An arginine on a loop of the target makes a good landmark, because the starting binder meets it with acidic side chains and backbone alike. It belongs to the UPF0235 protein ASD54_15415, from the Rhizobium/Agrobacterium group, and our binder is a 92-residue minibinder. Every structure here, and every gain, loss or tie, is computed rather than measured.

Here is the target: MSDAGHPVSAYADHIRLSVRLTPNASRDAVEGRETGDDGECWLRARVTSVPEDGKANKALVQLLAKWLRVPKSSISFISGETSRKKILRIEGDPEDLQSKIKSLLAD

And here is the starting binder: SKEKKLVKKLKKVLRKFAKEAYELEEKRKSSDEEVFEIALKYALRYKKVLKKYPLSEKVKEYLAKKFATNAMAYMDKPGEYYEYLVNLIVSN

Predicted starting complex, target first:
């Protein structure tokens, strides 16, 4: 009830994270969450990599792995590999991952 | 070589598109429709470059798809924009 819009969906052995990626940016960063007019919530991220040959997607995985302190191999794409809005799978205990993300976004 | 020169010219067009698309994002005016307007501008420049070279239809289509895929990375729900851009670039 207190959480209007959340970019994380929990599953038995993973989470799904909704990300809006800005490629070709001036710096790499996770910028926080954004709720659209339709009520969908996305984590905003930016990478300096151009979106050619998977480079921006690879940079996004590296950025998120560092941000969450999880292995890169635990992160994969569910959808949006060729669009700005993406859904990622992150393997692990969903309660632990949700707690991590909640703490990181509070700062 | 002629292939190196083509690749260099196409890369220059993509770099300029990427710069304008990022500038739209920084202004928070980067709806799919707004990105598409910029993509149209640079698709026509890309087409002009391709027309200067004797390319097979398969190579032209491959290069058109590379442009369109690049443009989709700046859009939320690219839908029919992909096919439109490919068809624009390959048409006579």
């Amino acid at each position: 009830m207190s959480d209007a819009g959340h970019p994380v969906s929990a599953y038995a052995d993973h989470i799904r994270l909704s990300v809006r990626l800005t490629p070709n940016a001036s710096r790499d960063a996770v910028e926080g969450r954004e709720t659209g007019d339709d009520g969908e919530c996305w984590l905003r991220a930016r990478v300096t990599s151009v979106p050619e040959d998977g480079k921006a997607n690879k940079a996004l995985v590296q950025l998120l792995a560092k941000w969450l302190r999880v292995p890169k191999s635990s992160i994969s794409f569910i959808s949006g590999e060729t669009s700005r809005k993406k859904i990622l799978r992150i393997e692990g205990d969903p309660e632990d991952l949700q707690s991590k993300i909640k703490s990181l976004l509070a700062d | 070589s002629k292939e190196k020169k083509l690749v260099k010219k196409l890369k220059k067009v993509l770099r300029k598109f990427a710069k304008e698309a990022y500038e739209l994002e920084e202004k928070r005016k980067s709806s799919d429709e707004e990105v598409f307007e910029i993509a149209l501008k640079y698709a026509l420049r890309y087409k002009k470059v391709l027309k200067k070279y004797p390319l097979s239809e398969k190579v032209k289509e491959y290069l058109a798809k590379k442009f369109a895929t690049n443009a989709m990375a700046y859009m939320d729900k690219p839908g029919e924009y992909y096919e439109y851009l490919v068809n624009l670039i390959v048409s006579n």

That landmark is the target's Arg84, which has basic company in Arg20, Arg46 and Lys85. Other target loops present Asn24 and Pro51. Each candidate makes changes to the best binder so far, which we call the baseline.

We begin with glutamate 26 to lysine and aspartate 76 to glutamate. By the model's reckoning, this candidate is a far weaker binder than the baseline. Glu26, in the first helix, pairs with the target's Arg46, and Asp76, in a loop, pairs with its Arg20, Arg84 and Lys85. The altered binder cannot be placed reliably, so we have no new contacts to inspect. Charge reversal beside an arginine is a plausible cause, but the changes are not separated.

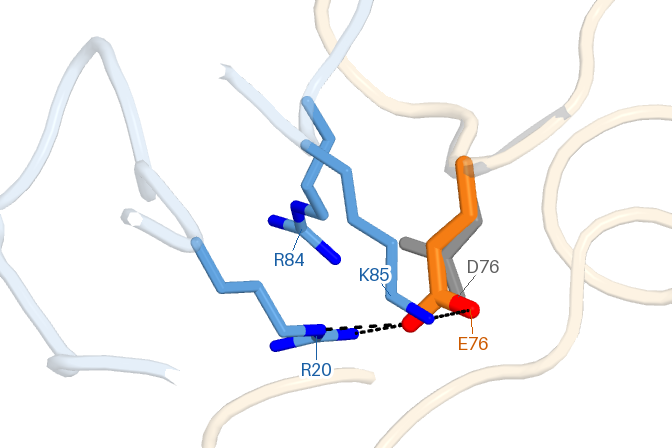
Aspartate 76 to glutamate, with the old side chain gray, the new one orange, and the target's Arg20, Arg84 and Lys85 blue. In every panel, a dashed line is a polar contact in that particular model; the discussion ignores those that don't recur across predictions.

Carrying alanine 18 to leucine and lysine 19 to tyrosine, both in the first helix, the binder is predicted to be weaker than the baseline. Ala18 rests against the target's Asn24, whereas leucine lies against Val50 and Pro51. Position 19 only grazes Asn24 either way. The binder's Tyr22 also loses its hydrogen bonds to the target's Ser26, suggesting that the added bulk shifts the helix.

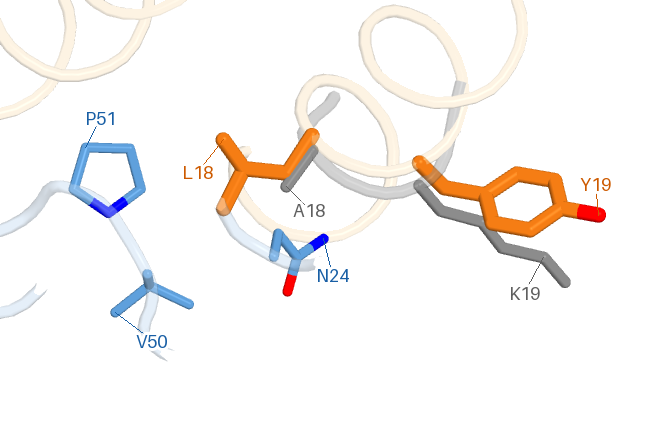
Alanine 18 to leucine and lysine 19 to tyrosine, with the target's Asn24, Val50 and Pro51.

With alanine 18 to glycine in place, the model has the target engaged better than by the baseline. The side-chain contact with the target's Asn24 gives way to a hydrogen bond from the binder's backbone, and the binder's Tyr74 now settles against Asn24 too. Removing the methyl group probably lets the asparagine come closer. We carry Gly18 forward.

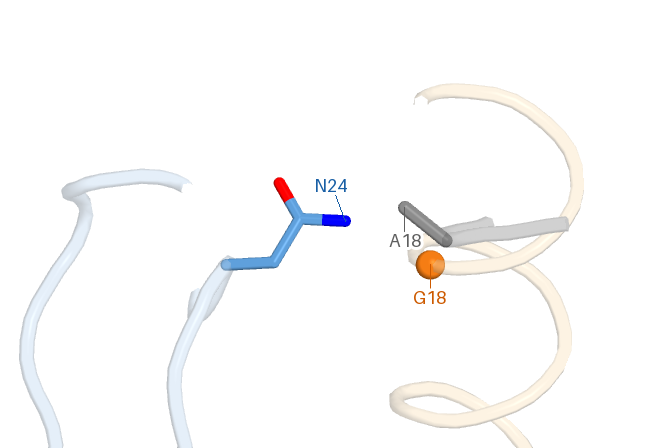
Alanine 18 to glycine, beside the target's Asn24.

Changing serine 30 to glutamate and methionine 75 to phenylalanine, both in loops, likely makes the binder much looser, according to the model. Ser30 hydrogen-bonds to the target's Arg84, while glutamate forms salt bridges with Arg20, Arg44 and Arg84. Position 75 keeps its backbone bond to Arg84. The binder's Glu25 loses its bridge to Arg20, so the acids may compete, but the contacts do not explain so large a drop.

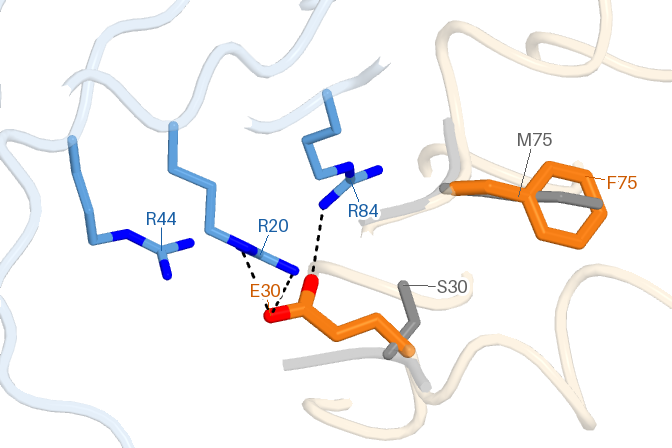
Serine 30 to glutamate and methionine 75 to phenylalanine, with the target's Arg20, Arg44 and Arg84.

As long as it includes tyrosine 22 to histidine, the binder is expected to underperform the baseline. This first-helix tyrosine lies across the target's Thr22, Asn24, Ala25 and Ser26, and hydrogen-bonds to Ser26 and Arg46. Histidine keeps only the packing against Asn24 and Ala25, presumably because its smaller ring cannot reach as far.

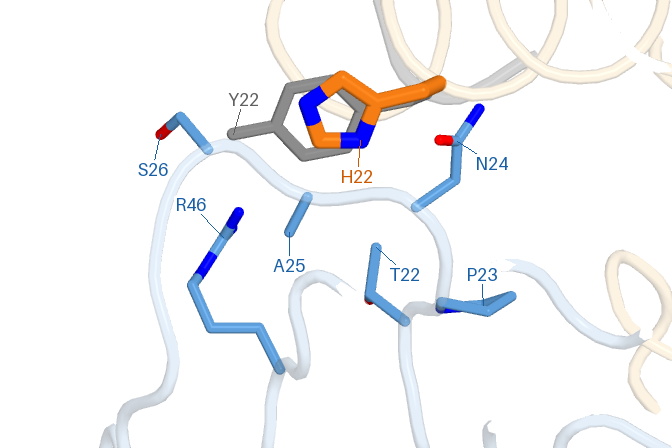
Tyrosine 22 to histidine, with the target's Thr22 through Ser26 and Arg46.

When we introduce valine 35 to alanine and methionine 72 to arginine, predicted binding is weakened. In the second helix, position 35 gives up a faint contact with the target's Arg84. In the third, Arg72 hydrogen-bonds to the target's Thr82, which methionine only brushes. However, the binder's Ser30 and Asp32 both lose their bonds to Arg84, which may outweigh that gain.

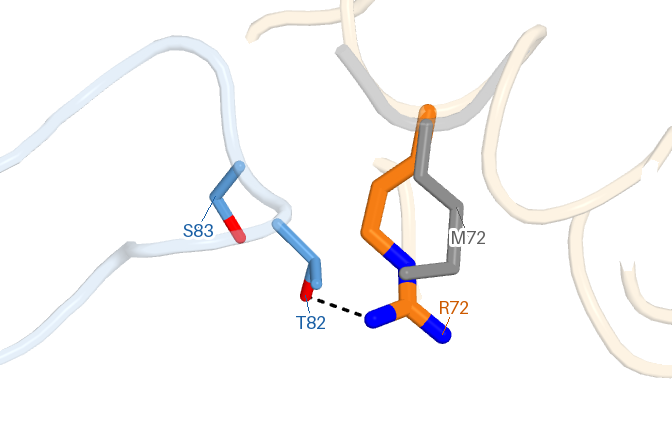
Methionine 72 to arginine, near the target's Thr82 and Ser83.

Next come glutamate 25 to tryptophan and asparagine 70 to phenylalanine. The model reckons this a far weaker binder than the baseline. Glu25, in the first helix, forms salt bridges with the target's Arg20, Arg44 and Arg84, and tryptophan trades them for packing against Thr22, Pro23 and Arg84. In the third helix, Phe70 leans on the target's Pro51 and Glu52, which asparagine hardly reaches. This pair alone cannot tell us which change is responsible.

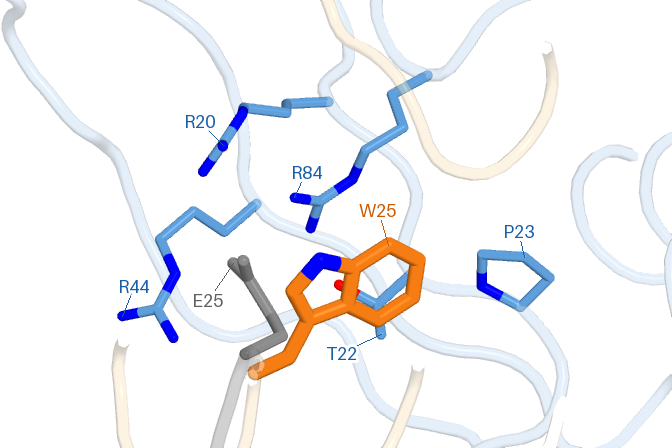
Glutamate 25 to tryptophan, among the target's Arg20, Thr22, Pro23, Arg44 and Arg84.

Carrying only glutamate 25 to tryptophan, the binder is again predicted to be far weaker than the baseline. The salt bridges go, and the ring lies against the target's Thr22 and Arg84. So tryptophan is enough to do the damage, whether through its bulk, the lost charge, or both.

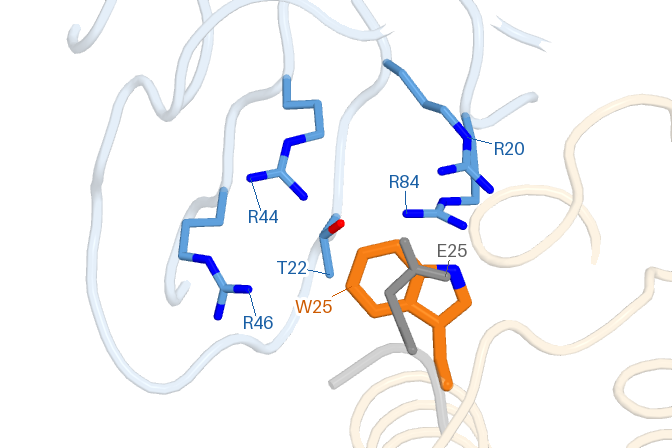
Glutamate 25 to tryptophan, with the target's Arg20, Thr22, Arg44, Arg46 and Arg84.

With asparagine 70 to valine in place, the target is engaged about as well as by the baseline, in the model's estimate. A glancing contact with the target's Pro51 and Glu52 becomes firmer packing on Pro51. Valine suits a proline ring chemically, but seems to add little here, and we keep Asn70.

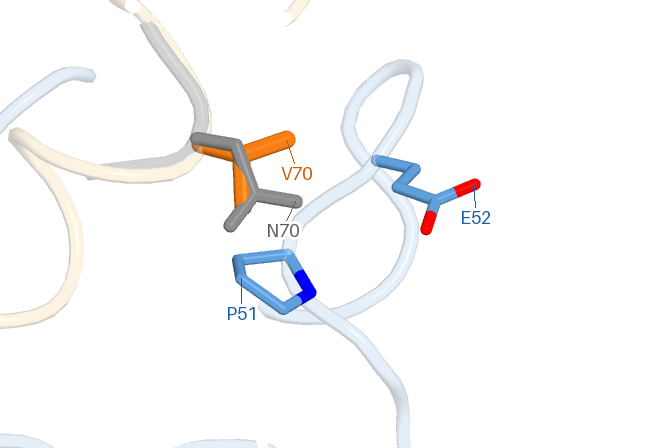
Asparagine 70 to valine, beside the target's Pro51 and Glu52.

Changing lysine 29 to glutamine is expected to make the binder neither tighter nor looser. This loop lysine forms a salt bridge with the target's Glu34 but sits close to the like charge of Arg20. Glutamine removes that repulsion and offers Glu34 a hydrogen bond instead. The effects may cancel, and Lys29 stays.

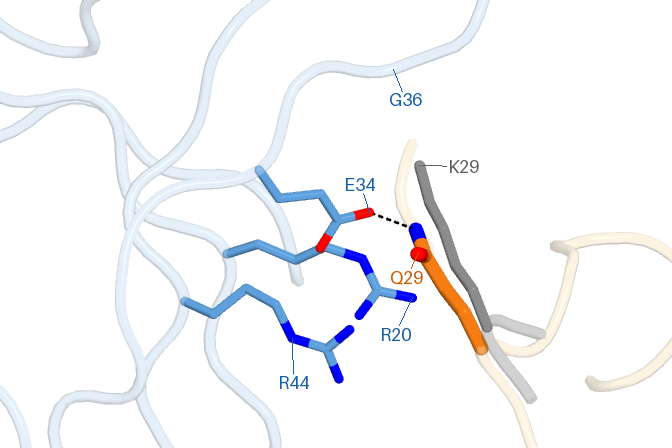
Lysine 29 to glutamine, with the target's Arg20, Glu34, Gly36 and Arg44.

As long as glutamate 25 to isoleucine and methionine 72 to glycine are both included, the binder is predicted to outbind the baseline. Ile25 exchanges the salt bridges for packing against the target's Thr22 and Arg84. Gly72, like methionine, only skims the target's loop from Thr82 to Arg84, but the binder's Thr69 now meets Thr82. Meanwhile, the binder's Tyr22 loses its hydrogen bonds to Ser26 and Arg46. Glycine may make room for the loop, and isoleucine may fit where tryptophan does not, though neither can claim the credit alone. Both enter the baseline, so the charge at 25 is dispensable in this combination.

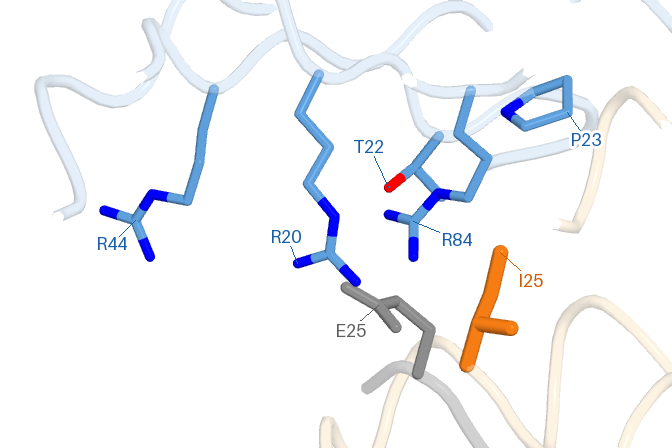
Glutamate 25 to isoleucine, among the target's Arg20, Thr22, Pro23, Arg44 and Arg84.

When threonine 69 to asparagine is introduced into the third helix, computed binding is left essentially unchanged. Either small polar side chain rests against the target's Thr82, and the binder's Ile25 slips off Arg84 at no evident cost. The baseline stands.

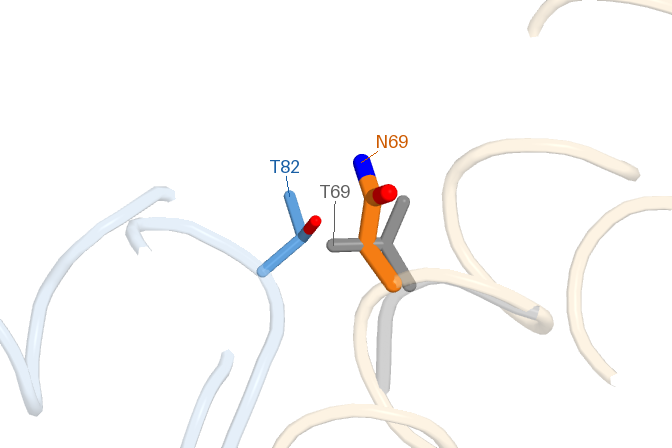
Threonine 69 to asparagine, beside the target's Thr82.

Now take glutamate 57 to lysine and glycine 72 to leucine, both in the third helix. By the model's reckoning, this candidate binds far more weakly than the baseline. Position 57 makes no lasting target contact in either form, and position 72 still only skims the loop. Yet the binder's Thr69 loses the target's Thr82, and Ile25 loses Thr22 and Arg84. Leucine may prop the surfaces apart, although we cannot exclude an effect of the added positive charge.

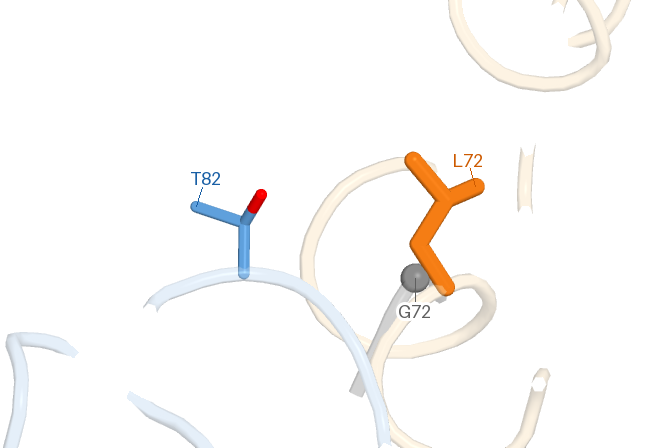
Glycine 72 to leucine, near the target's Thr82.

Carrying threonine 69 to asparagine and tyrosine 82 to glutamine, the binder is probably stronger than the baseline, the model says. In the fourth helix, Tyr82 has no steady partner on the target, whereas Gln82 hydrogen-bonds to the backbone of the target's Thr82. Asn69 keeps the packing on that threonine, and the backbones of the binder's Gly72 and Asp76 gain hydrogen bonds to Arg84 and Ser83, respectively. Since Asn69 alone is neutral, the gain points to glutamine, perhaps in concert with it. We keep both.

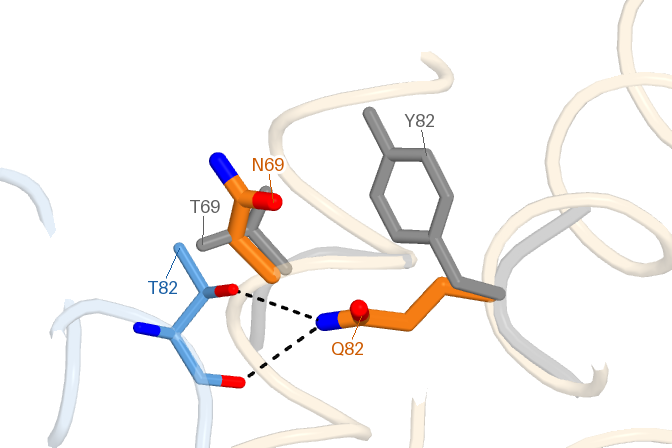
Threonine 69 to asparagine and tyrosine 82 to glutamine, with the target's Thr82.

With alanine 73 to arginine in place, the modelled target is engaged far worse than by the baseline. This third-helix alanine sits against the target's Pro51. Arginine retains that contact, reaches Thr82 and hydrogen-bonds to the backbones of Pro51 and Glu81, but brings its charge near the target's Lys86. The binder's Tyr74 also loses a hydrogen bond to Asn24, and its Arg15 leaves Val50. Crowding and repulsion plausibly outweigh the new bonds.

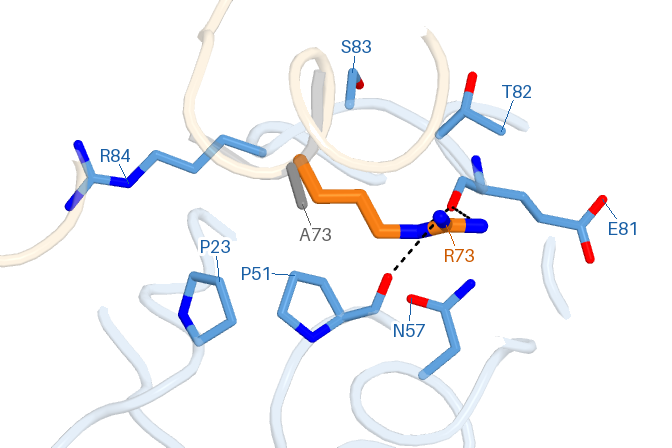
Alanine 73 to arginine, with target residues including Pro51, Glu81 and Thr82.

Changing glycine 18 to threonine is expected to make the binder looser than the baseline. The backbone hydrogen bond to the target's Asn24 reverts to side-chain packing, and the binder's Tyr74 loses its hold on that asparagine. As with alanine and leucine, a side chain here seems to get in the way.

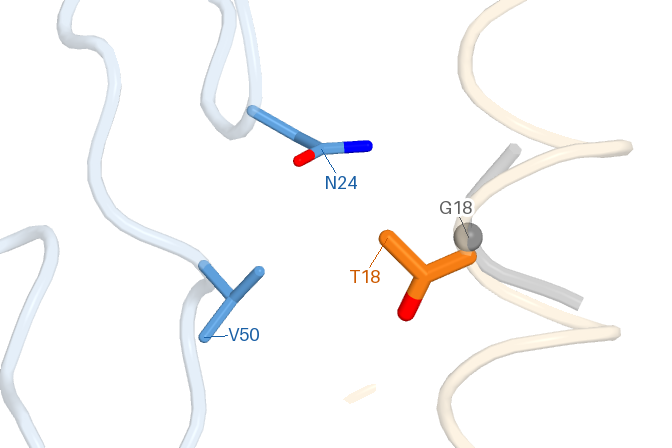
Glycine 18 to threonine, near the target's Asn24 and Val50.

The best design, then, carries Gly18, Ile25, Asn69, Gly72 and Gln82. It is predicted to bind far better than the start, with a confidently modelled interface.

Here is its sequence: SKEKKLVKKLKKVLRKFGKEAYELIEKRKSSDEEVFEIALKYALRYKKVLKKYPLSEKVKEYLAKKFANNAGAYMDKPGEYQEYLVNLIVSN

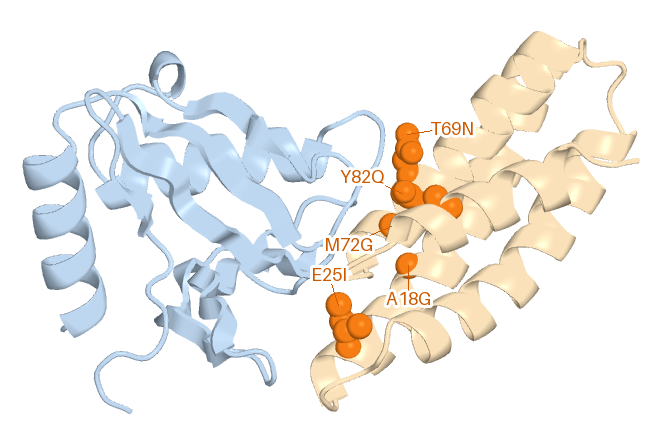
The final complex, with the target pale blue, the binder pale orange, and side chains that differ from the start as orange spheres.

So what does this target want? The predictions favor a close approach to its loops. At the target's Asn24, that means glycine at binder position 18, supported by the rings of Tyr22 and Tyr74. Along the target's Thr82 to Arg84, it means backbone hydrogen bonds from the binder's Gly72, Met75 and Asp76, glutamine at 82, and a small polar residue at 69. Isoleucine at 25 is favored together with Gly72, and little Ala73 suits the target's Pro51. The binder's Glu26 and Asp76 keep salt bridges to the target's Arg46 and Arg20, while its Arg15 and Lys66 pair with Glu52 and Asp53.

The predictions argue against a side chain at 18, histidine at 22, tryptophan at 25 and arginine at 73. From paired changes, they also cast doubt on bulk at 72 and a positive charge at 26. Above all, they favor weighing each new contact against what it displaces elsewhere.